# Minibinder design against an archaeal DUF2007 domain-containing protein

Target sequence: MEGAIIEVCSGDTAFTIVPENPPEISIEAIVERIEKSGFSCSLSSKFCHTFDGEFEMTLYPSGRLLVRAPNIEEAKKIAALHIGEWLAS

Starting binder: SPEARIRAIIEEDIPELRRVVKFLIRQAESYSLPRLARRIAREFKRVVKQLRARPARAEEIIDNFLHKAQRDVDVEGDERARALAAASNQNQ

Predicted structure:
């Protein structure tokens, strides 16, 4: 997750991951990678995709990913384990 | 052309955004957060005005609005669930 900023949202229950550089692959390819990881898409729009699975998250076309996690330490583990792979070119 | 982009915003993007906003409002209602649902609806109306005024910034405006709205649903929904759980334990 080098090259991404994790913003702590109020209440320590939601975290935004902002890639330092936009991913080179399309949003559609990222969505496909996420769904193959075991998530189901509960909202699909050109403006955002919401996923349900091990944790809840929403992907935005800007490359921002909002993750629902119980604390920043869990958010960092989720980002290191999953999100870098999904957003990698 | 700029005129075609403005028409696409009004005719395609705003209706699609409304669909996403309805999804978020339903989430807020499912958490028993009617004040949040009303706030999201008010913010949507403001965003529609912003999109008409600044079509060149439409993607940024929409992205920021939806990100903030979903974040608010997530945070306030968790707070509501914890409050309800605490109240239930006090009644046992």
């Amino acid at each position: 997750m080098e090259g991404a900023i994790i913003e702590v949202c109020s209440g320590d229950t939601a975290f935004t991951i902002v890639p330092e550089n936009p991913p080179e692959i399309s949003i559609e390819a990222i969505v496909e990678r996420i769904e193959k990881s075991g998530f189901s898409c509960s909202l699909s729009s050109k403006f955002c995709h919401t996923f349900d699975g091990e944790f809840e998250m929403t992907l935005y076309p800007s490359g921002r990913l909002l993750v629902r996690a119980p604390n920043i330490e869990e958010a960092k583990k989720i980002a290191a384990l999953h999100i870098g792979e999904w957003l990698a070119s | 052309s700029p005129e075609a982009r403005i028409r696409a915003i009004i005719e395609e993007d705003i209706p699609e955004l409304r669909r996403v906003v309805k999804f978020l409002i339903r989430q807020a209602e499912s958490y028993s957060l009617p004040r949040l649902a009303r706030r999201i609806a008010r913010e949507f109306k403001r965003v529609v005005k912003q999109l008409r005024a600044r079509p060149a910034r439409a993607e940024e405006i929409i992205d920021n609005f939806l990100h903030k709205a979903q974040r608010d649903v997530d945070v306030e929904g968790d707070e509501r669930a914890r409050a309800l759980a605490a109240a239930s334990n006090q009644n046992q």

All structures and effects of replacements were predicted by a model rather than measured.

## Trial 1: L17V, I62V, L66Y

Binder Leu17 in helix 1 and Ile62 and Leu66 in helix 3 all lay against target Phe47. Replacing them was predicted to diminish binding sharply, and no reliable pose emerged. Shortening two side chains while enlarging the third probably spoiled the fit around the ring.

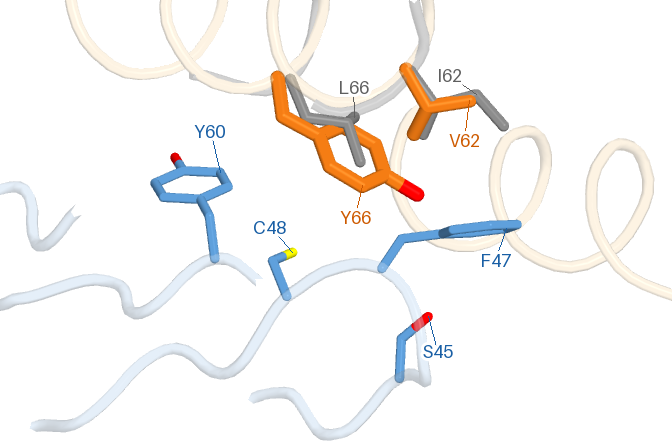
L66Y and I62V overlaid on the earlier pose, with old side chains gray, new ones orange, and target residues including Phe47 and Tyr60 blue. In every panel, a dashed line is a polar contact in that particular model; some don't hold up in repeat predictions, and the text doesn't count them.

## Trial 2: E16L, I62L, H67F

Binder Glu16 hydrogen-bonded to target Ser45 and, like Ile62, touched target Phe47, while binder His67 hydrogen-bonded to target Thr16 and Arg64. By the model, the variant was far less likely to bind. Its placement was uncertain, perhaps because leucine and phenylalanine side chains cannot supply those hydrogen bonds.

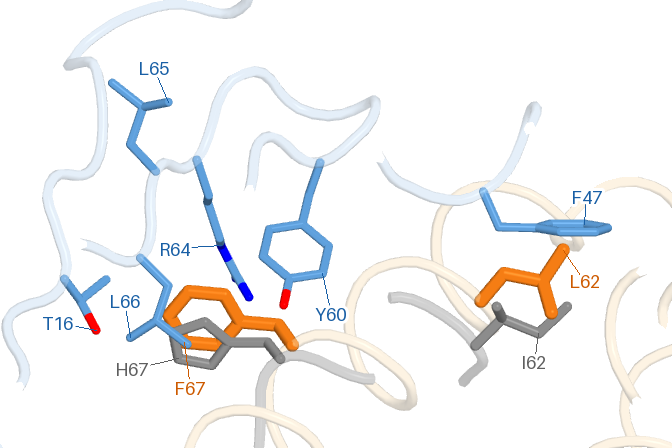
H67F and I62L near target Thr16, Phe47, Tyr60 and Arg64.

## Trial 3: H67G, D74E

In helix 3, binder His67 rested against target Thr16, Tyr60 and Arg64, and binder Asp74 sat by target Arg68 and the similarly charged Glu56. Predicted binding fell steeply, leaving no dependable pose. Glycine removes the ring and weakens helices, while glutamate keeps the negative charge; either could have mattered.

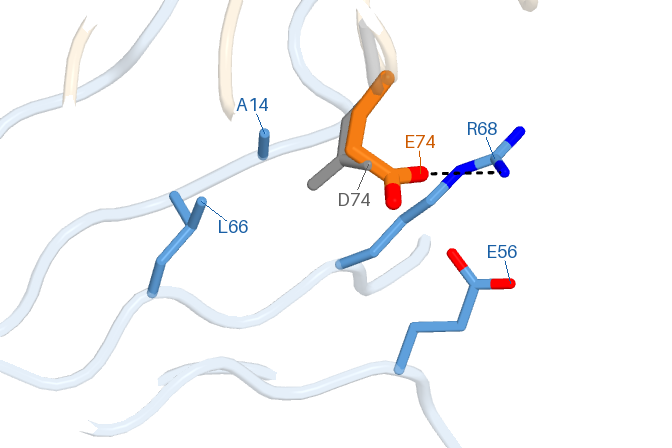
D74E beside target Glu56 and Arg68.

## Trial 4: R19I, D63A

Binder Arg19 hydrogen-bonded to the backbone of target Ser44, and binder Asp63 engaged target Tyr60, Ser62 and, through a salt bridge, Arg64. The model found binding much less likely. Neither new residue held a stable contact, suggesting that one or both polar anchors mattered.

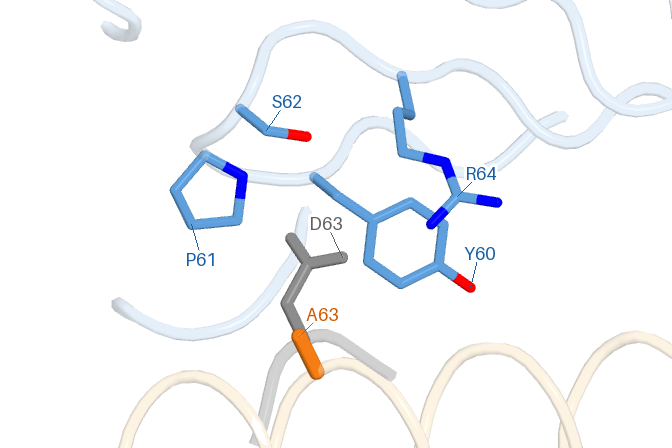
D63A near target Tyr60, Ser62 and Arg64.

## Trial 5: L17N, I62S

Binder Leu17 and Ile62, both against target Phe47, became polar. A large loss of binding was predicted, and the binder could not be placed with confidence. Asparagine and serine presumably made poor partners for a hydrophobic ring.

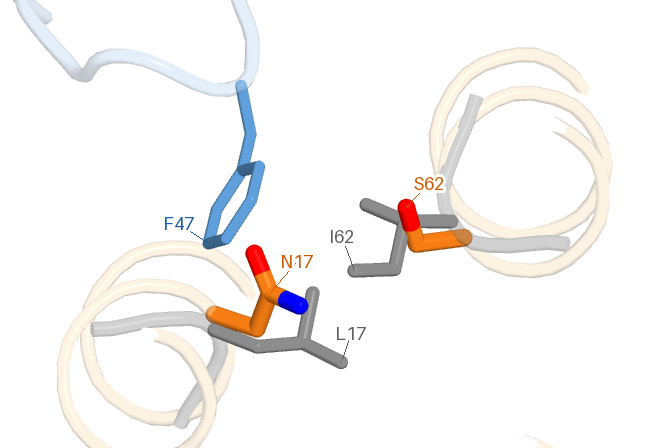
I62S and L17N overlaid on the earlier pose beside target Phe47.

## Trial 6: F23Y, D78L

Binder Phe23 in helix 1 touched target Leu43, and binder Asp78 in helix 3 touched target Thr13. The replacements were predicted to diminish binding. Both contacts survived and Tyr23 added a hydrogen bond to target Ser42, so the contacts did not explain the decline.

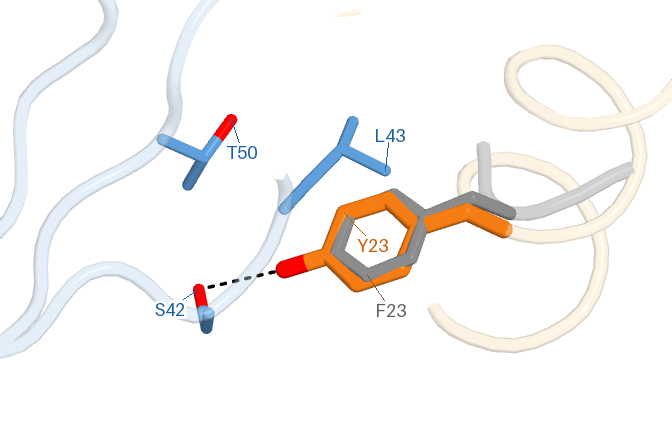
F23Y near target Ser42, Leu43 and Thr50.

## Trial 7: D74Y, G77V, D78G

The starting binder was still the working design. Its Asp74 lay near target Glu56 and Arg68, its Gly77 grazed that arginine, and its Asp78 met target Thr13. The variant was more likely to bind, by the model, and became the working design.

Tyr74 spread across target Glu56, Met57, Leu66, Val67 and Arg68, hydrogen-bonding to Thr58 and the Met57 backbone. Binder Val77 leaned on target Arg68, which lost its hydrogen bond to binder Tyr31, and Gly78 kept only glancing contacts. Exchanging a repelled charge for a ring with a bonding hydroxyl plausibly helped, although no replacement was tested alone.

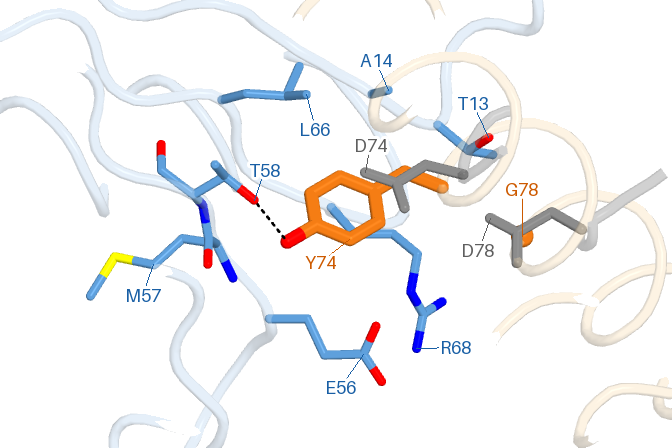
D74Y and D78G near target Thr13, Glu56, Met57, Thr58 and Arg68.

## Trial 8: E16P, F23L, R82H

Binder Glu16 bonded to target Ser45, binder Phe23 covered target Ser42, Leu43 and Thr50, and binder Arg82 brushed the target's loops. Modelled binding dropped heavily. Pro16 kept only the contact with target Phe47, Leu23 scarcely reached Leu43, and His82 had no stable partner. Proline may also have distorted helix 1.

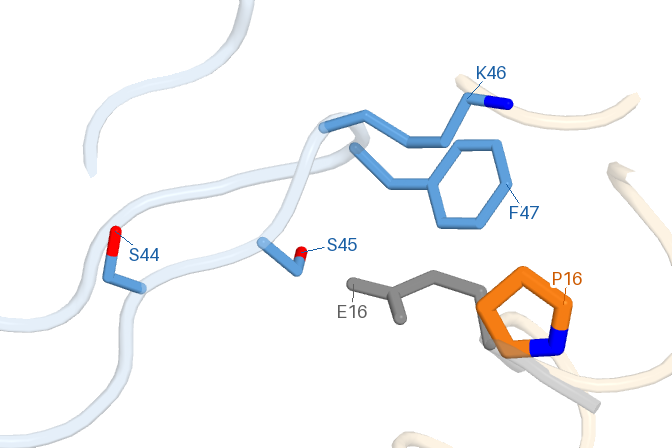
E16P beside target Ser45, Lys46 and Phe47.

## Trial 9: D13F, Y74S

Binder Asp13 in helix 1 formed a salt bridge with target Lys46, while binder Tyr74 spanned the target strands bearing Glu56 and Arg68. This pair made binding far less likely in the model, with no trustworthy pose. Losing both the charge pair and the ring probably loosened separate parts of the interface.

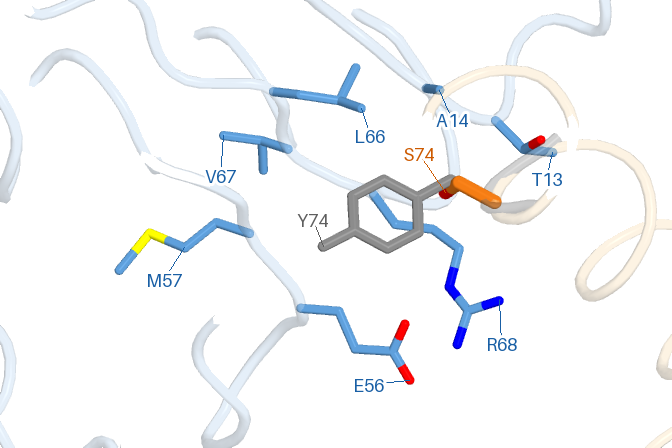
Y74S near target Glu56, Met57, Leu66 and Arg68.

## Trial 10: E16I, L17I, Y74I

Isoleucine replaced binder Glu16 and Leu17, both beside target Phe47, and binder Tyr74, which bonded to target Met57 and Thr58. Binding was predicted to diminish greatly. Each isoleucine still touched the target, but the hydrogen bonds from positions 16 and 74 vanished. New ones from binder Gln70 to target Thr50 and Tyr60 apparently could not compensate.

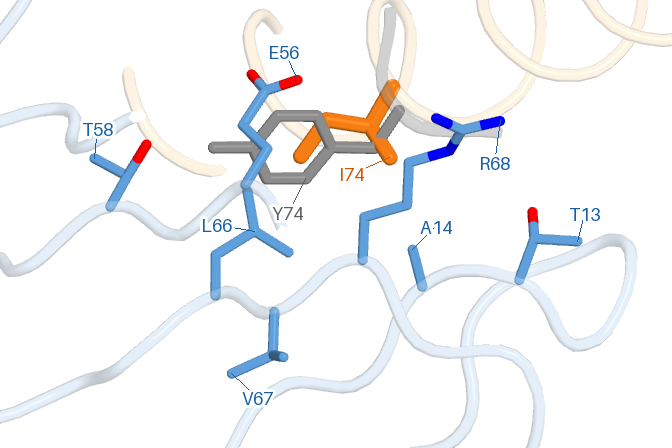
Y74I near target Glu56, Thr58, Leu66 and Arg68.

## Trial 11: L66W, H67Y, Y74M

Along helix 3, binder Leu66 met target Phe47, binder His67 bonded to target Thr16, and binder Tyr74 bonded to target Met57 and Thr58. The model judged the variant much less likely to bind and gave no firm pose. Larger rings may have crowded the interface, and methionine lacks tyrosine's hydroxyl.

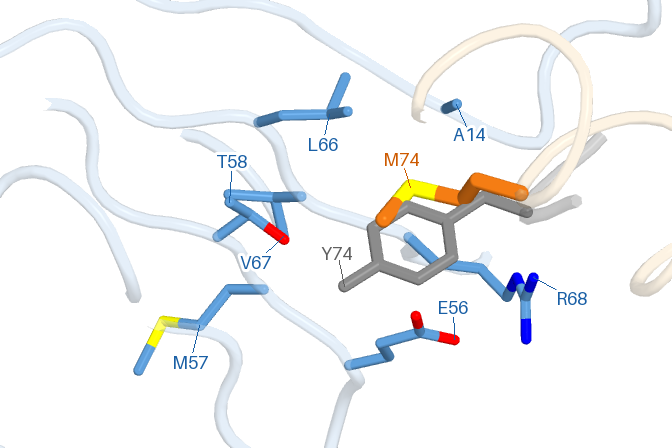
Y74M near target Glu56, Met57, Thr58 and Arg68.

## Trial 12: I6T, A81E

Neither binder Ile6 in helix 1 nor Ala81 in helix 3 had a lasting target contact. Their replacement was predicted to boost binding, and both changes entered the working design. Thr6 still had no partner, whereas Glu81 formed a salt bridge with target Arg68. That charge pair was the likelier cause, though it was not isolated.

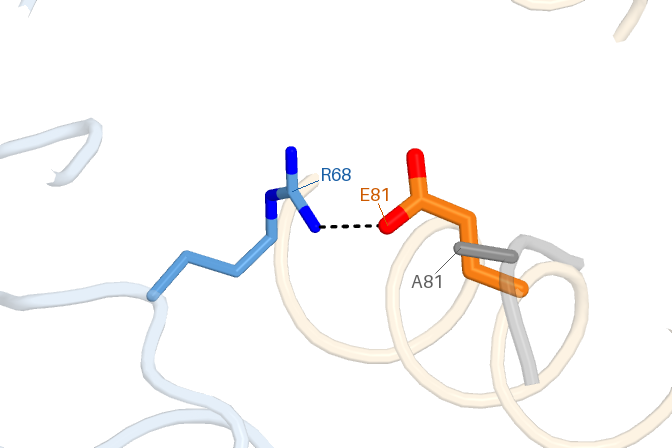
A81E beside target Arg68.

## Trial 13: G78V, E79H

Binder Gly78 grazed target Thr13 and Arg68, and binder Glu79 skimmed target Ser10, Gly11 and Thr13. By the model, binding became less likely. Val78 pressed against Thr13 and Arg68, His79 stayed peripheral, and binder Val75 shifted from target Ser10 to Thr13. These contacts offered no clear explanation.

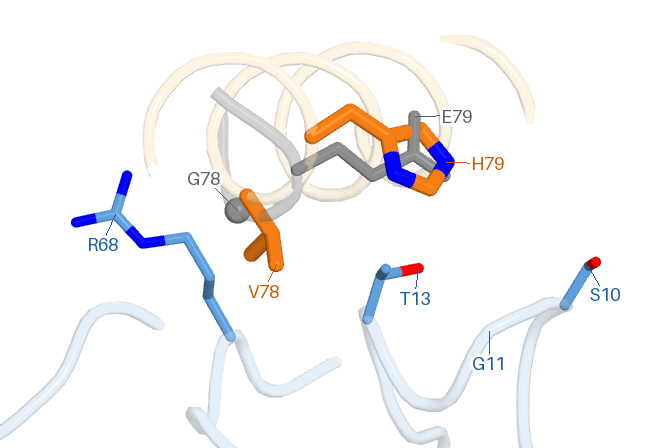
G78V and E79H near target Ser10, Gly11, Thr13 and Arg68.

## Trial 14: R19D, L66W, H67F

Binder Arg19 and His67 hydrogen-bonded to target Ser44 and Thr16, respectively, and binder Leu66 touched target Phe47. The prediction was for greatly diminished binding. Trp66 reached target Phe47, Cys48 and Tyr60, and Phe67 lay on target Thr16, Tyr60 and Arg64, but Asp19 disengaged. The added aromatic surface seemingly did not offset the lost hydrogen bonds.

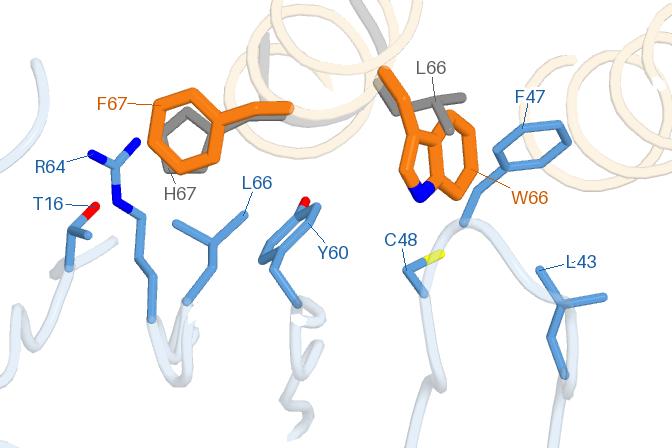
H67F and L66W near target Thr16, Phe47, Cys48 and Tyr60.

## Trial 15: E59L, G78T

In helix 3, binder Glu59 had no consistent target partner, and Gly78 only brushed target Thr13 and Arg68. The variant was modelled as less likely to bind. Thr78 touched Thr13 and hydrogen-bonded to Arg68, which lost its contact with binder Val77. Leu59 gained no contact, so any cost of removing that charge may have been indirect.

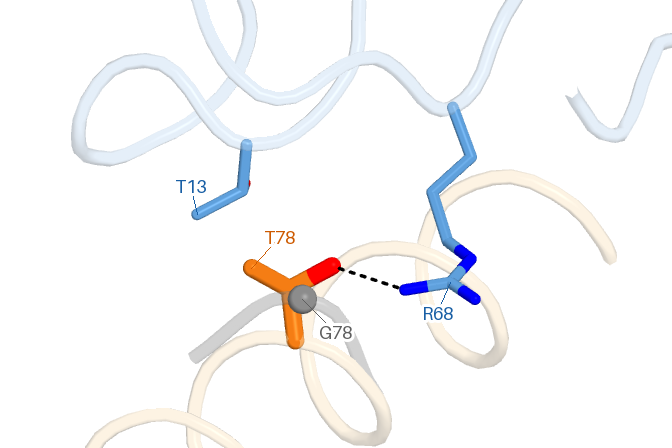
G78T beside target Thr13 and Arg68.

## Trial 16: D63E, G78T

In the working design, Asp63 only skimmed target Tyr60 and Arg64, as Gly78 did target Thr13 and Arg68. Predicted binding was about the same, and neither replacement was kept. Glu63 met Tyr60 and bonded to target Ser62, while Thr78 bonded to Arg68. Contacts lost by binder Tyr31, Val75 and Val77 may have cancelled these gains.

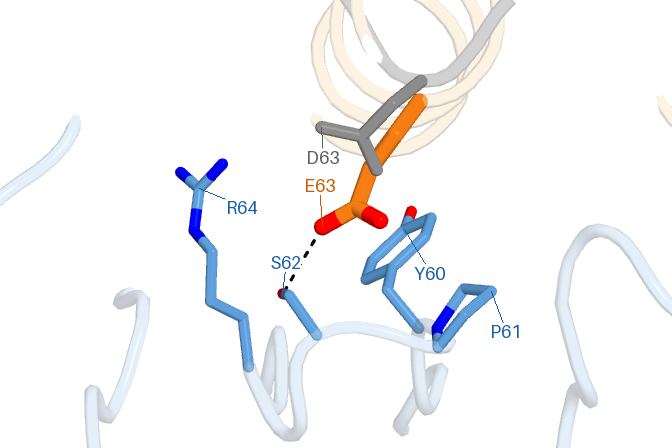
D63E near target Tyr60, Ser62 and Arg64.

## Trial 17: D63E, V75I, G78T

The same pair was joined by a replacement of binder Val75, which rested on target Ser10. The model saw little difference in the likelihood of binding, and the working design stood. Ile75 touched target Ala14 instead, and Glu63 formed a salt bridge with target Arg64. Losses at binder Tyr31, Val77 and Arg82 possibly balanced the additions.

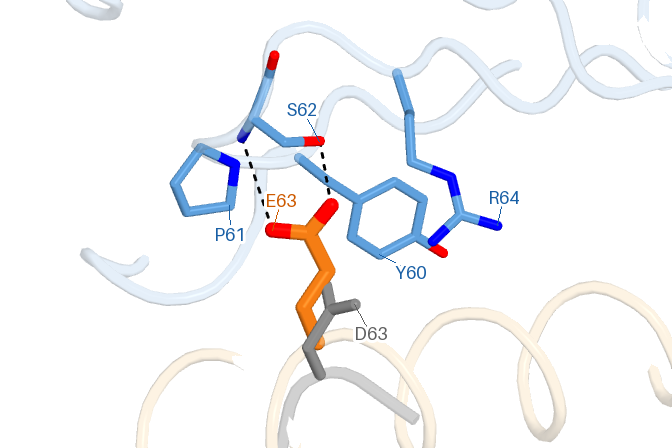
D63E alongside target Tyr60, Pro61, Ser62 and Arg64.

## Trial 18: D13E, L17I, I62V

Binder Asp13 paired with target Lys46, while binder Ile62 and, faintly, Leu17 touched target Phe47. These replacements left predicted binding essentially unchanged and were not adopted. Glu13 kept the salt bridge, and Ile17 and Val62 both met Phe47, although binder Glu16 and His67 lost hydrogen bonds. Preserving charge and hydrophobic character seemed sufficient here, which suggested that I62V was not the main problem in trial 1.

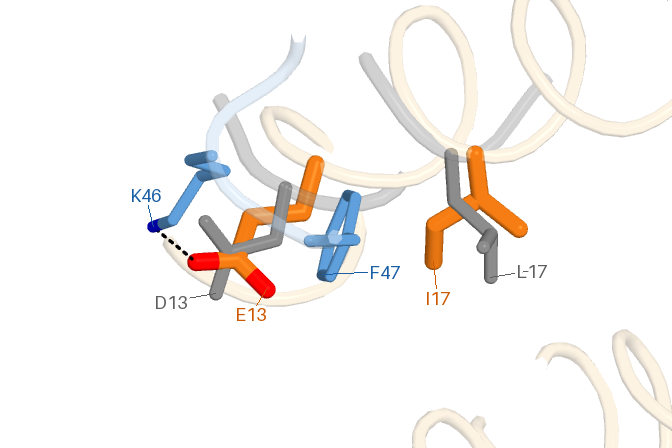
D13E and L17I beside target Lys46 and Phe47.

## Trial 19: P34R, D63E

Binder Pro34 in helix 2 had no stable target contact, and Asp63 lightly touched target Tyr60 and Arg64. The variant was about as likely to bind, by the model, and was not retained. Arg34 found no partner, Glu63 bonded to target Ser62, and binder Val77 left target Arg68. Extra hydrogen bonds at position 63 again appeared to add little.

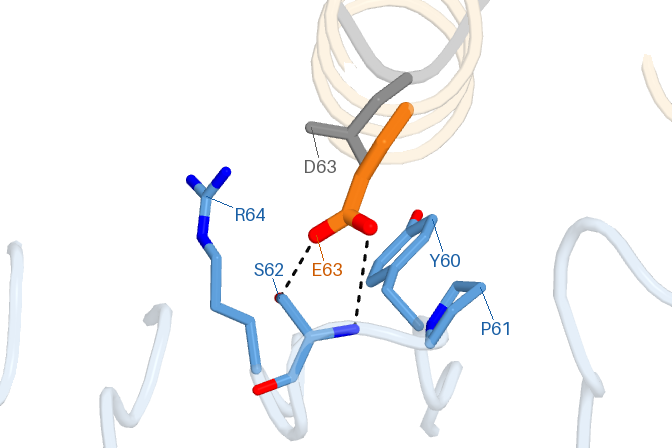
D63E beside target Tyr60, Ser62 and Arg64.

## Final design: I6T, D74Y, G77V, D78G, A81E

The best design combined trials 7 and 12. By the model, it was far more likely to bind than the starting binder, and its interface was predicted with confidence.

Final sequence: SPEARTRAIIEEDIPELRRVVKFLIRQAESYSLPRLARRIAREFKRVVKQLRARPARAEEIIDNFLHKAQRDVYVEVGERERALAAASNQNQ

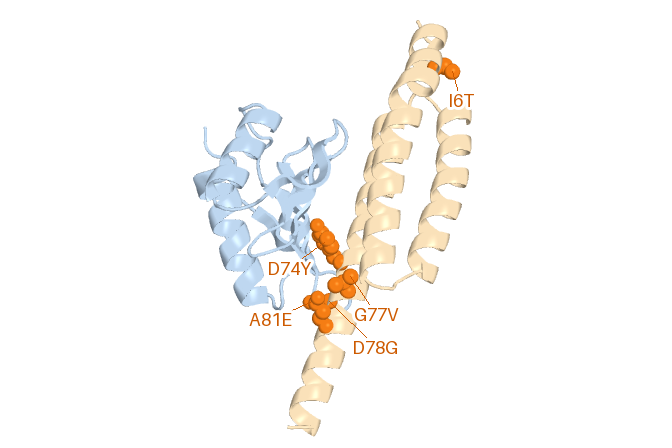
The final complex, with the target pale blue, the binder pale orange and the replaced side chains as orange spheres.

In binder helix 3, the predictions favored tyrosine at 74, lying across the target's strands and hydrogen-bonding to its Met57 and Thr58, along with valine at 77 and glutamate at 81 to engage target Arg68. Around target Phe47, they favored moderately sized aliphatic residues at binder positions 17, 62 and 66, plus an acid at 13 for target Lys46. Binder Phe23 covered target Leu43, while binder Glu16, Arg19 and His67 supplied hydrogen bonds to target Ser45, Ser44 and Thr16.

The predictions disfavored variants with polar residues at binder positions 17 and 62, bulky aromatics at 66, or replacements of Glu16, Arg19, Phe23, His67 or Tyr74. Enlarging Gly78 brought no predicted gain. Because replacements always came in groups, these preferences for individual positions remained inferences.